User: What surface does the binder cover on this phage tail assembly chaperone from the Pseudomonas syringae group?

Target: MKTQKGHWYAHIQTARVVWIFTQADLPEFNENDIEVIDVTSLAPRPQVGWVVIDGVLEPPPDQSVVELAAVERVWRDGQLTATQWLTGRHRDEIDLGDVLTLTADQYVELLTFRKALRDWPQGAQFPYATHRPSPPDWMAAQAL

Starting minibinder: QELFLDEKSLVEAFKGLWQKIENLEEFQRIFSEAMAFARERGLKKERRALAEIYIEYLKERRKR

In silico complex, binder last:
Amino acid sequence: MKTQKGHWYAHIQTARVVWIFTQADLPEFNENDIEVIDVTSLAPRPQVGWVVIDGVLEPPPDQSVVELAAVERVWRDGQLTATQWLTGRHRDEIDLGDVLTLTADQYVELLTFRKALRDWPQGAQFPYATHRPSPPDWMAAQAL
Amino acid sequence: QELFLDEKSLVEAFKGLWQKIENLEEFQRIFSEAMAFARERGLKKERRALAEIYIEYLKERRKR
Repeated sequence: MKTQKGHWYAHIQTARVVWIFTQADLPEFNENDIEVIDVTSLAPRPQVGWVVIDGVLEPPPDQSVVELAAVERVWRDGQLTATQWLTGRHRDEIDLGDVLTLTADQYVELLTFRKALRDWPQGAQFPYATHRPSPPDWMAAQAL
Repeated sequence: QELFLDEKSLVEAFKGLWQKIENLEEFQRIFSEAMAFARERGLKKERRALAEIYIEYLKERRKR
């Protein structure tokens, strides 16, 4: 393939932009050797490090955001683990006919919170900790 | 990294890495860094030579 004057090209490998080049850099190339996208019409112009997501070139995730996401997944998993016993106790109390420690409304709130935890990584405000799912107010008394 | 000490050693250093690096993503990262180094310094001939070495590396890798 011959490159065109005034055009900008992106070499893609493993879904990442490796190199941005023009005709002056590479007058022609074999399409079997390198994957190339013409990015002349794209605004903003793609840069080295951009990624292909669902066939679209996008800036790479900020590295600090990646680190925050890892922290938030650990926190979320810890919350699910720490609250598992509450669901177990409630079920045991029902099965034994014991006095229930949680009201029915509180149990629904517990399950709702645990669902919000499972869904946290899918949220638009993930991975920013100020937007974490909030536990029901009564849960702090149970966890202490 | 120390690999890019001056303009004359840039192409030789990159070419020497071809034989030592099997991880494609690592080789590509080093290629991108070498190309950025050469672009910042206006090293047009070196950019062309780096591109040729990189393409040859990809060709050899496809034979595997």

Advisor: It covers strands bearing His11, Gln13, Val18 and Trp19, and a loop region that includes Asp25, Leu26, Pro27 and Asp33. The binder meets them with its second and third helices. All structures and binding outcomes here are computed predictions, not measurements.

User: Call the best design so far the parent. Can the variant with F31L and M35L out-bind it?

Advisor: No, it is predicted to fall short. In helix 2, Phe31 rests against target Val18 and Trp19, and Met35 also meets Trp19. With two leucines, the binder has no dependable placement. Leucine keeps the hydrophobicity, so shape or reach may matter.

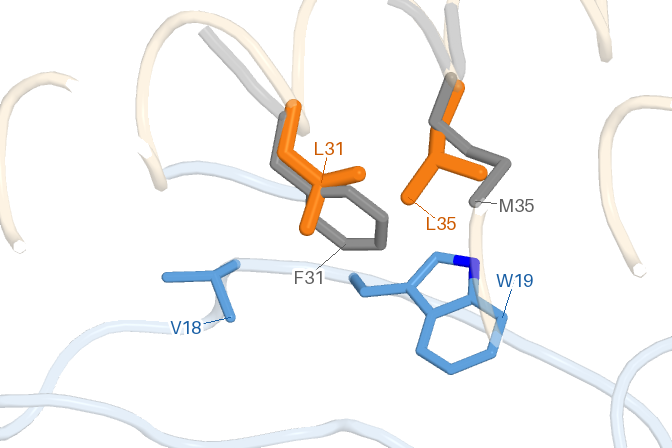
F31L and M35L, with old side chains gray, new ones orange, and target Val18 and Trp19 blue. Dashes in these pictures mark polar contacts in a single prediction; the description keeps to bonds found in a majority of the models.

User: Any binding penalty from E7P?

Advisor: None is predicted, and no bonus either. Neither glutamate nor proline at this binder loop position makes lasting contact with the target. The parent stays.

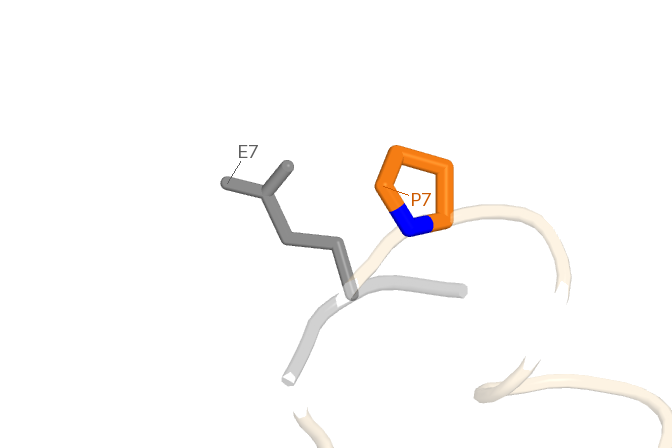
E7P, with no target residue near enough to show.

User: If A51S were the only difference from the parent, would binding remain the same?

Advisor: No, predicted binding increases, and this variant becomes the parent. Ala51 in helix 3 touches target Trp19. Serine keeps that contact and adds a hydrogen bond to the target's Asp25 backbone, plausibly because its hydroxyl needs little extra room.

Nearby, binder Tyr54 gains contact with target Trp19, and binder Arg62 with Asp33, while binder Ile55 trades Asp33 for Ile34. Binder Gln28 and Phe31 lose their packing against target Gln13 and Val18, respectively.

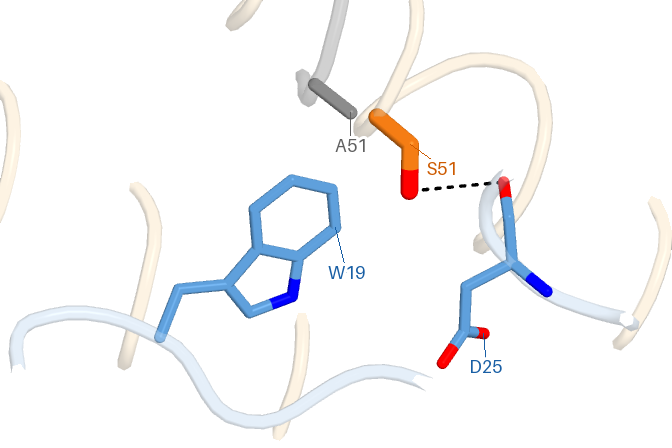
A51S beside target Trp19 and Asp25.

User: Can the S51N variant out-bind the parent?

Advisor: No, it falls far short in the prediction. Serine's contacts with target Trp19 and Asp25 give way to an uncertain complex. Asparagine can also form hydrogen bonds, but its amide is probably too large here.

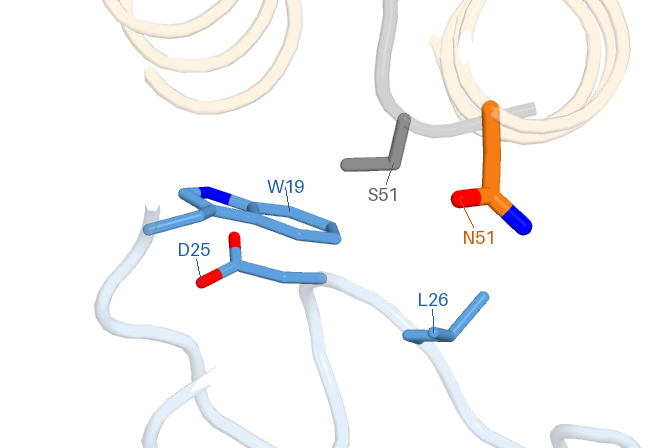
S51N with target Trp19, Asp25 and Leu26.

User: Any penalty from N23S?

Advisor: None is expected, nor a bonus, so the parent stays. This binder loop residue has no stable target contact either way. Binder Arg48 loses its hydrogen bond to the target's Ala24 backbone, suggesting that bond is dispensable.

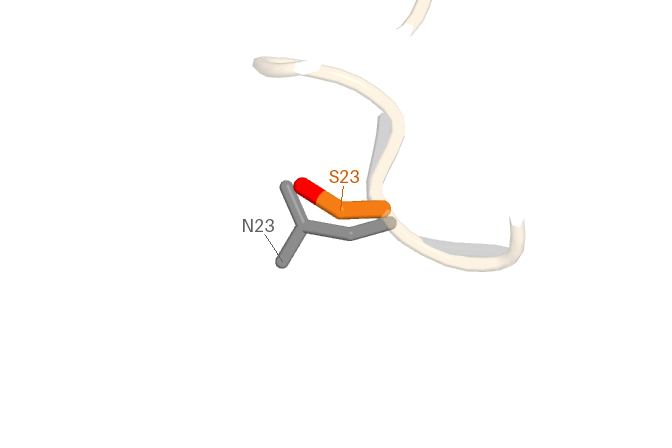
N23S, with no target residue within drawing range.

User: With R39Q and R47E, would binding remain the same?

Advisor: No, modelled binding drops sharply. Arg39 in helix 2 only grazes target Ile20 and Asp25, whereas Arg47 in helix 3 forms a salt bridge with Asp25. The variant cannot be placed reliably. Glutamate may repel that aspartate, though the two substitutions' effects cannot be separated.

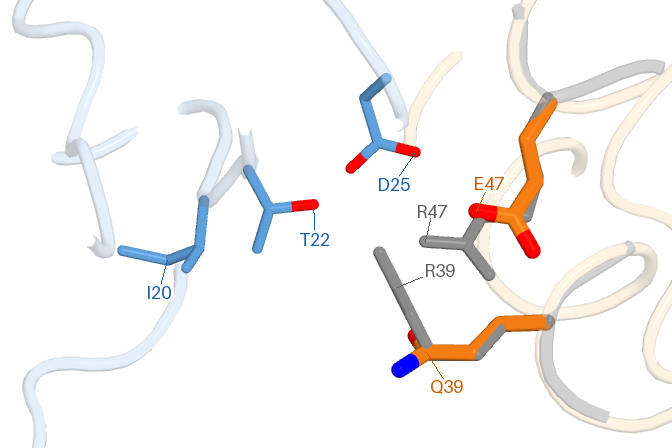
R39Q and R47E overlaid on the parent's pose, near target Ile20, Thr22 and Asp25.

User: Can a variant with R48Y, S51P and I55V beat the parent?

Advisor: No, it is predicted to do far worse. In the parent's helix 3, Arg48 meets target Ala24 and Pro27, Ser51 meets Trp19 and Asp25, and Ile55 meets Leu26 and Ile34. No convincing arrangement replaces these contacts. Proline removes the hydroxyl and may distort the helix, but any of the three could contribute.

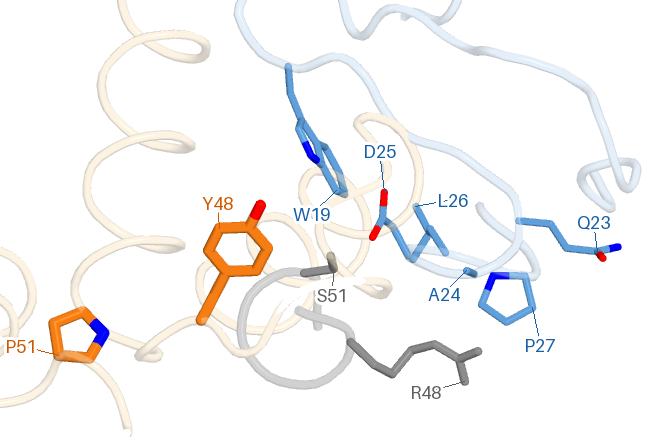
R48Y and S51P overlaid on the parent's pose, near target Trp19, Ala24, Asp25 and Pro27.

User: Any binding penalty from R47Q with R62Q?

Advisor: Yes, a predicted penalty. Binder Arg47 pairs with target Asp25, while Arg62, late in helix 3, hydrogen-bonds to the target's Asn32 backbone and lies against Asp33. The variant's docking is uncertain. Glutamine is polar but neutral, so attraction to this acidic loop probably suffers.

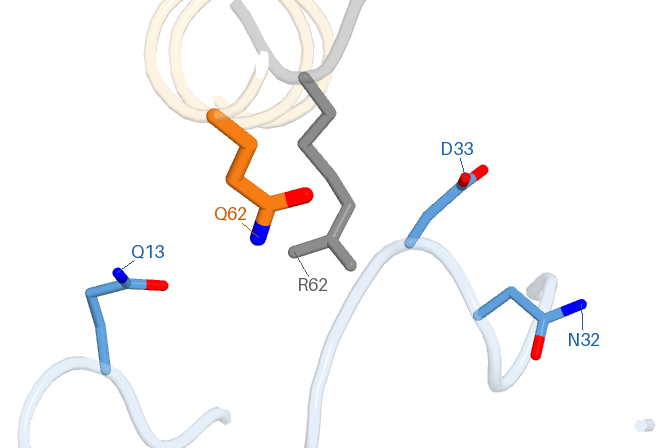
R62Q with target Gln13, Asn32 and Asp33.

User: Would binding stay the same with R47F, I55T and K59P?

Advisor: No, it is expected to decrease. These helix 3 residues supply the salt bridge to target Asp25, hydrophobic contact with Leu26 and Ile34, and contact with Asp33, respectively. The variant finds no clear position. Lost charge, a smaller polar side chain and a helix-breaking proline are all possible causes.

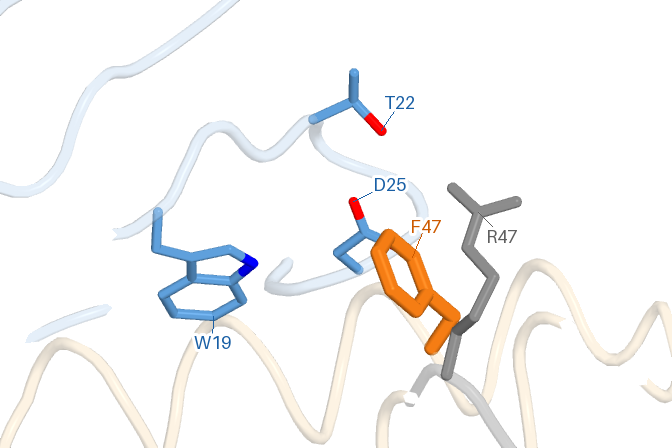
R47F overlaid on the parent's pose, near target Trp19, Thr22 and Asp25.

User: Can the I55W variant out-bind the parent?

Advisor: No, its computed binding is far weaker. Binder Ile55 nestles against target Leu26 and Ile34, whereas tryptophan leaves the complex unresolved. Its broad ring system is probably too bulky for that patch.

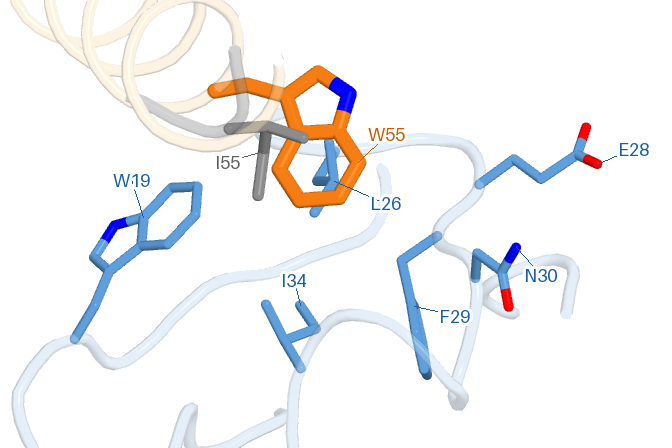
I55W among target Trp19, Leu26, Phe29 and Ile34.

User: Any penalty from Q28I, R47N and R48F together?

Advisor: Yes, a large one is predicted. Gln28 in helix 2 touches target Val18, and the two arginines engage target Ala24, Asp25 and Pro27. The variant has no trustworthy fit. Removing both positive charges beside Asp25 may be responsible, though no substitution is isolated.

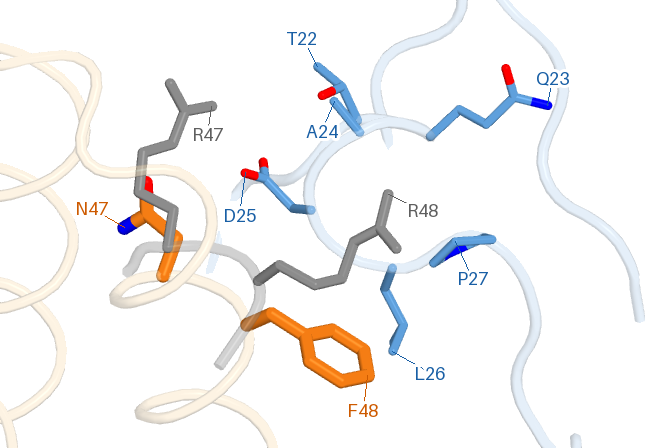
R47N and R48F near target Ala24, Asp25 and Pro27.

User: If F31I and Y54I were the only differences, would binding hold steady?

Advisor: No, predicted binding falls steeply. Binder Phe31 and Tyr54 both lean on target Trp19, and the tyrosine also touches and hydrogen-bonds to target His11. The isoleucines' contacts cannot be assigned with confidence. They offer neither flat rings nor a hydroxyl, which may explain the loss.

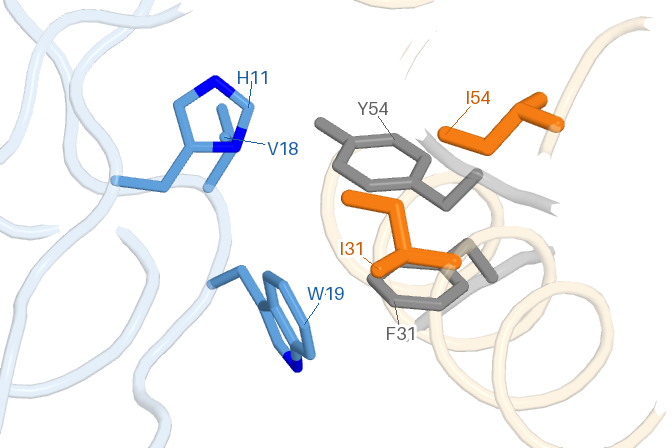
F31I and Y54I with target His11, Val18 and Trp19.

User: Can the variant carrying L24K, F31N and R48Y outdo the parent?

Advisor: No, it is modelled as far weaker. Leu24 and Phe31 in helix 2 contact target Gln13 and Trp19, respectively, and binder Arg48 meets Ala24 and Pro27. No reliable complex emerges. Asparagine would likely cover Trp19 poorly, but the other substitutions may share the blame.

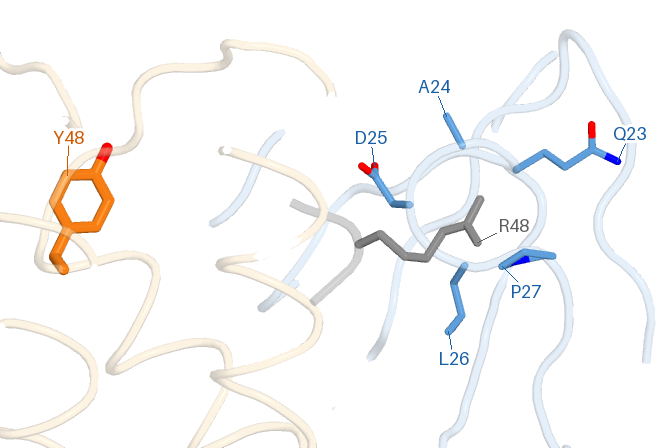
R48Y overlaid on the parent's pose, near target Ala24, Asp25 and Pro27.

User: Any binding cost from R48Y, K59N and R62Y?

Advisor: Yes, a heavy predicted cost. Binder Arg48 sits by target Ala24 and Pro27, while binder Lys59 and Arg62 meet Asp33, and the latter also bonds to Asn32. The variant's placement is doubtful. Stripping positive charge from helix 3 plausibly spoils its match to the acidic loop.

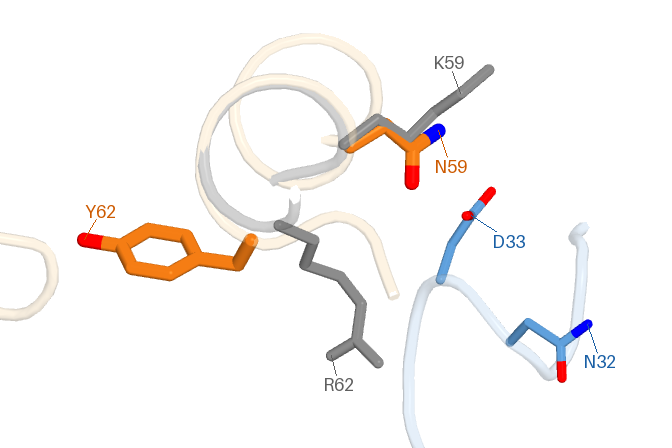
K59N and R62Y overlaid on the parent's pose, beside target Asn32 and Asp33.

User: With S32L and E52K, would binding remain the same?

Advisor: No, predicted binding increases greatly, and both substitutions pass into the new parent. Ser32 in helix 2 hydrogen-bonds to the target's Val18 backbone. Leucine instead settles against target Trp19 and Val48, and binder Leu24 loses contact with Gln13. Burying more nonpolar surface may outweigh the lost bond.

Position 52 in helix 3 has no persistent target contact before or after, but lysine could improve the charge match from a distance. Neither substitution can take sole credit.

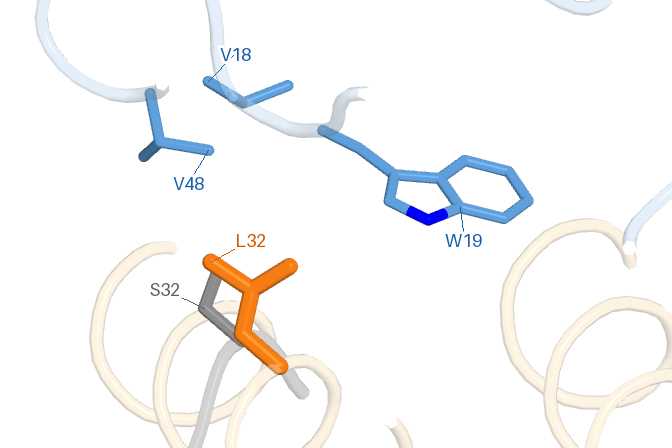
S32L with target Val18, Trp19 and Val48.

User: Can a variant with W18I, N23S and K44I out-bind that parent?

Advisor: Yes, it is predicted to, and all three carry forward. Binder positions 18, in helix 1, and 23, in a loop, make no sustained target contact in either design. In helix 3, Lys44 has none either, and Ile44 merely brushes target Ala24. The contacts do not explain this gain.

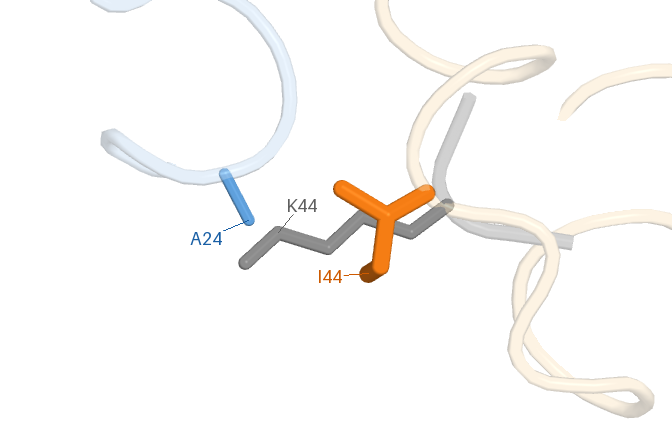
K44I beside target Ala24.

User: Any binding penalty from S51K?

Advisor: Yes, a severe one in the prediction. Binder Ser51 fits against target Trp19 and bonds to the Asp25 backbone, while lysine yields no credible docking. As with asparagine, crowding is the likely problem, even with an aspartate nearby.

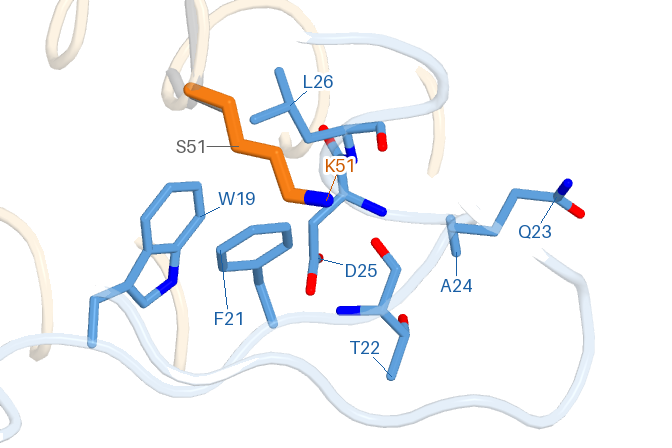
S51K overlaid on the parent's pose, near target Trp19, Asp25 and Leu26.

User: Which design comes out best, and what does this target want?

Advisor: The best carries W18I, N23S, S32L, K44I, A51S and E52K. It is predicted to bind far better than the start, with a confidently modelled interface.

Its sequence is: QELFLDEKSLVEAFKGLIQKIESLEEFQRIFLEAMAFARERGLIKERRALSKIYIEYLKERRKR

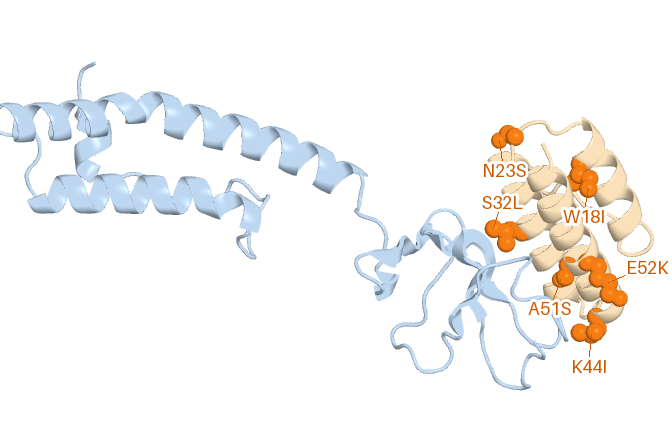
The final complex, with the target pale blue, the binder pale orange, and side chains that differ from the start as orange spheres.

The predictions favor surrounding target Trp19 with aromatic Phe31 and Tyr54 and hydrophobic Leu32, with the tyrosine also bonding to target His11. At binder position 51 they favor a small serine that reaches the target's Asp25 backbone, and at 55 a medium-sized isoleucine against target Ile34. They also favor a positive helix 3, with Arg47 facing target Asp25, Arg48 by Ala24, and Lys59 and Arg62 at Asp33. Apart from positions 51 and 55, these preferences rest on combined substitutions.

They argue against larger side chains at 51, tryptophan at 55, replacing the interface aromatics, putting proline in helix 3, and removing or reversing the positive charges that face the acidic loop.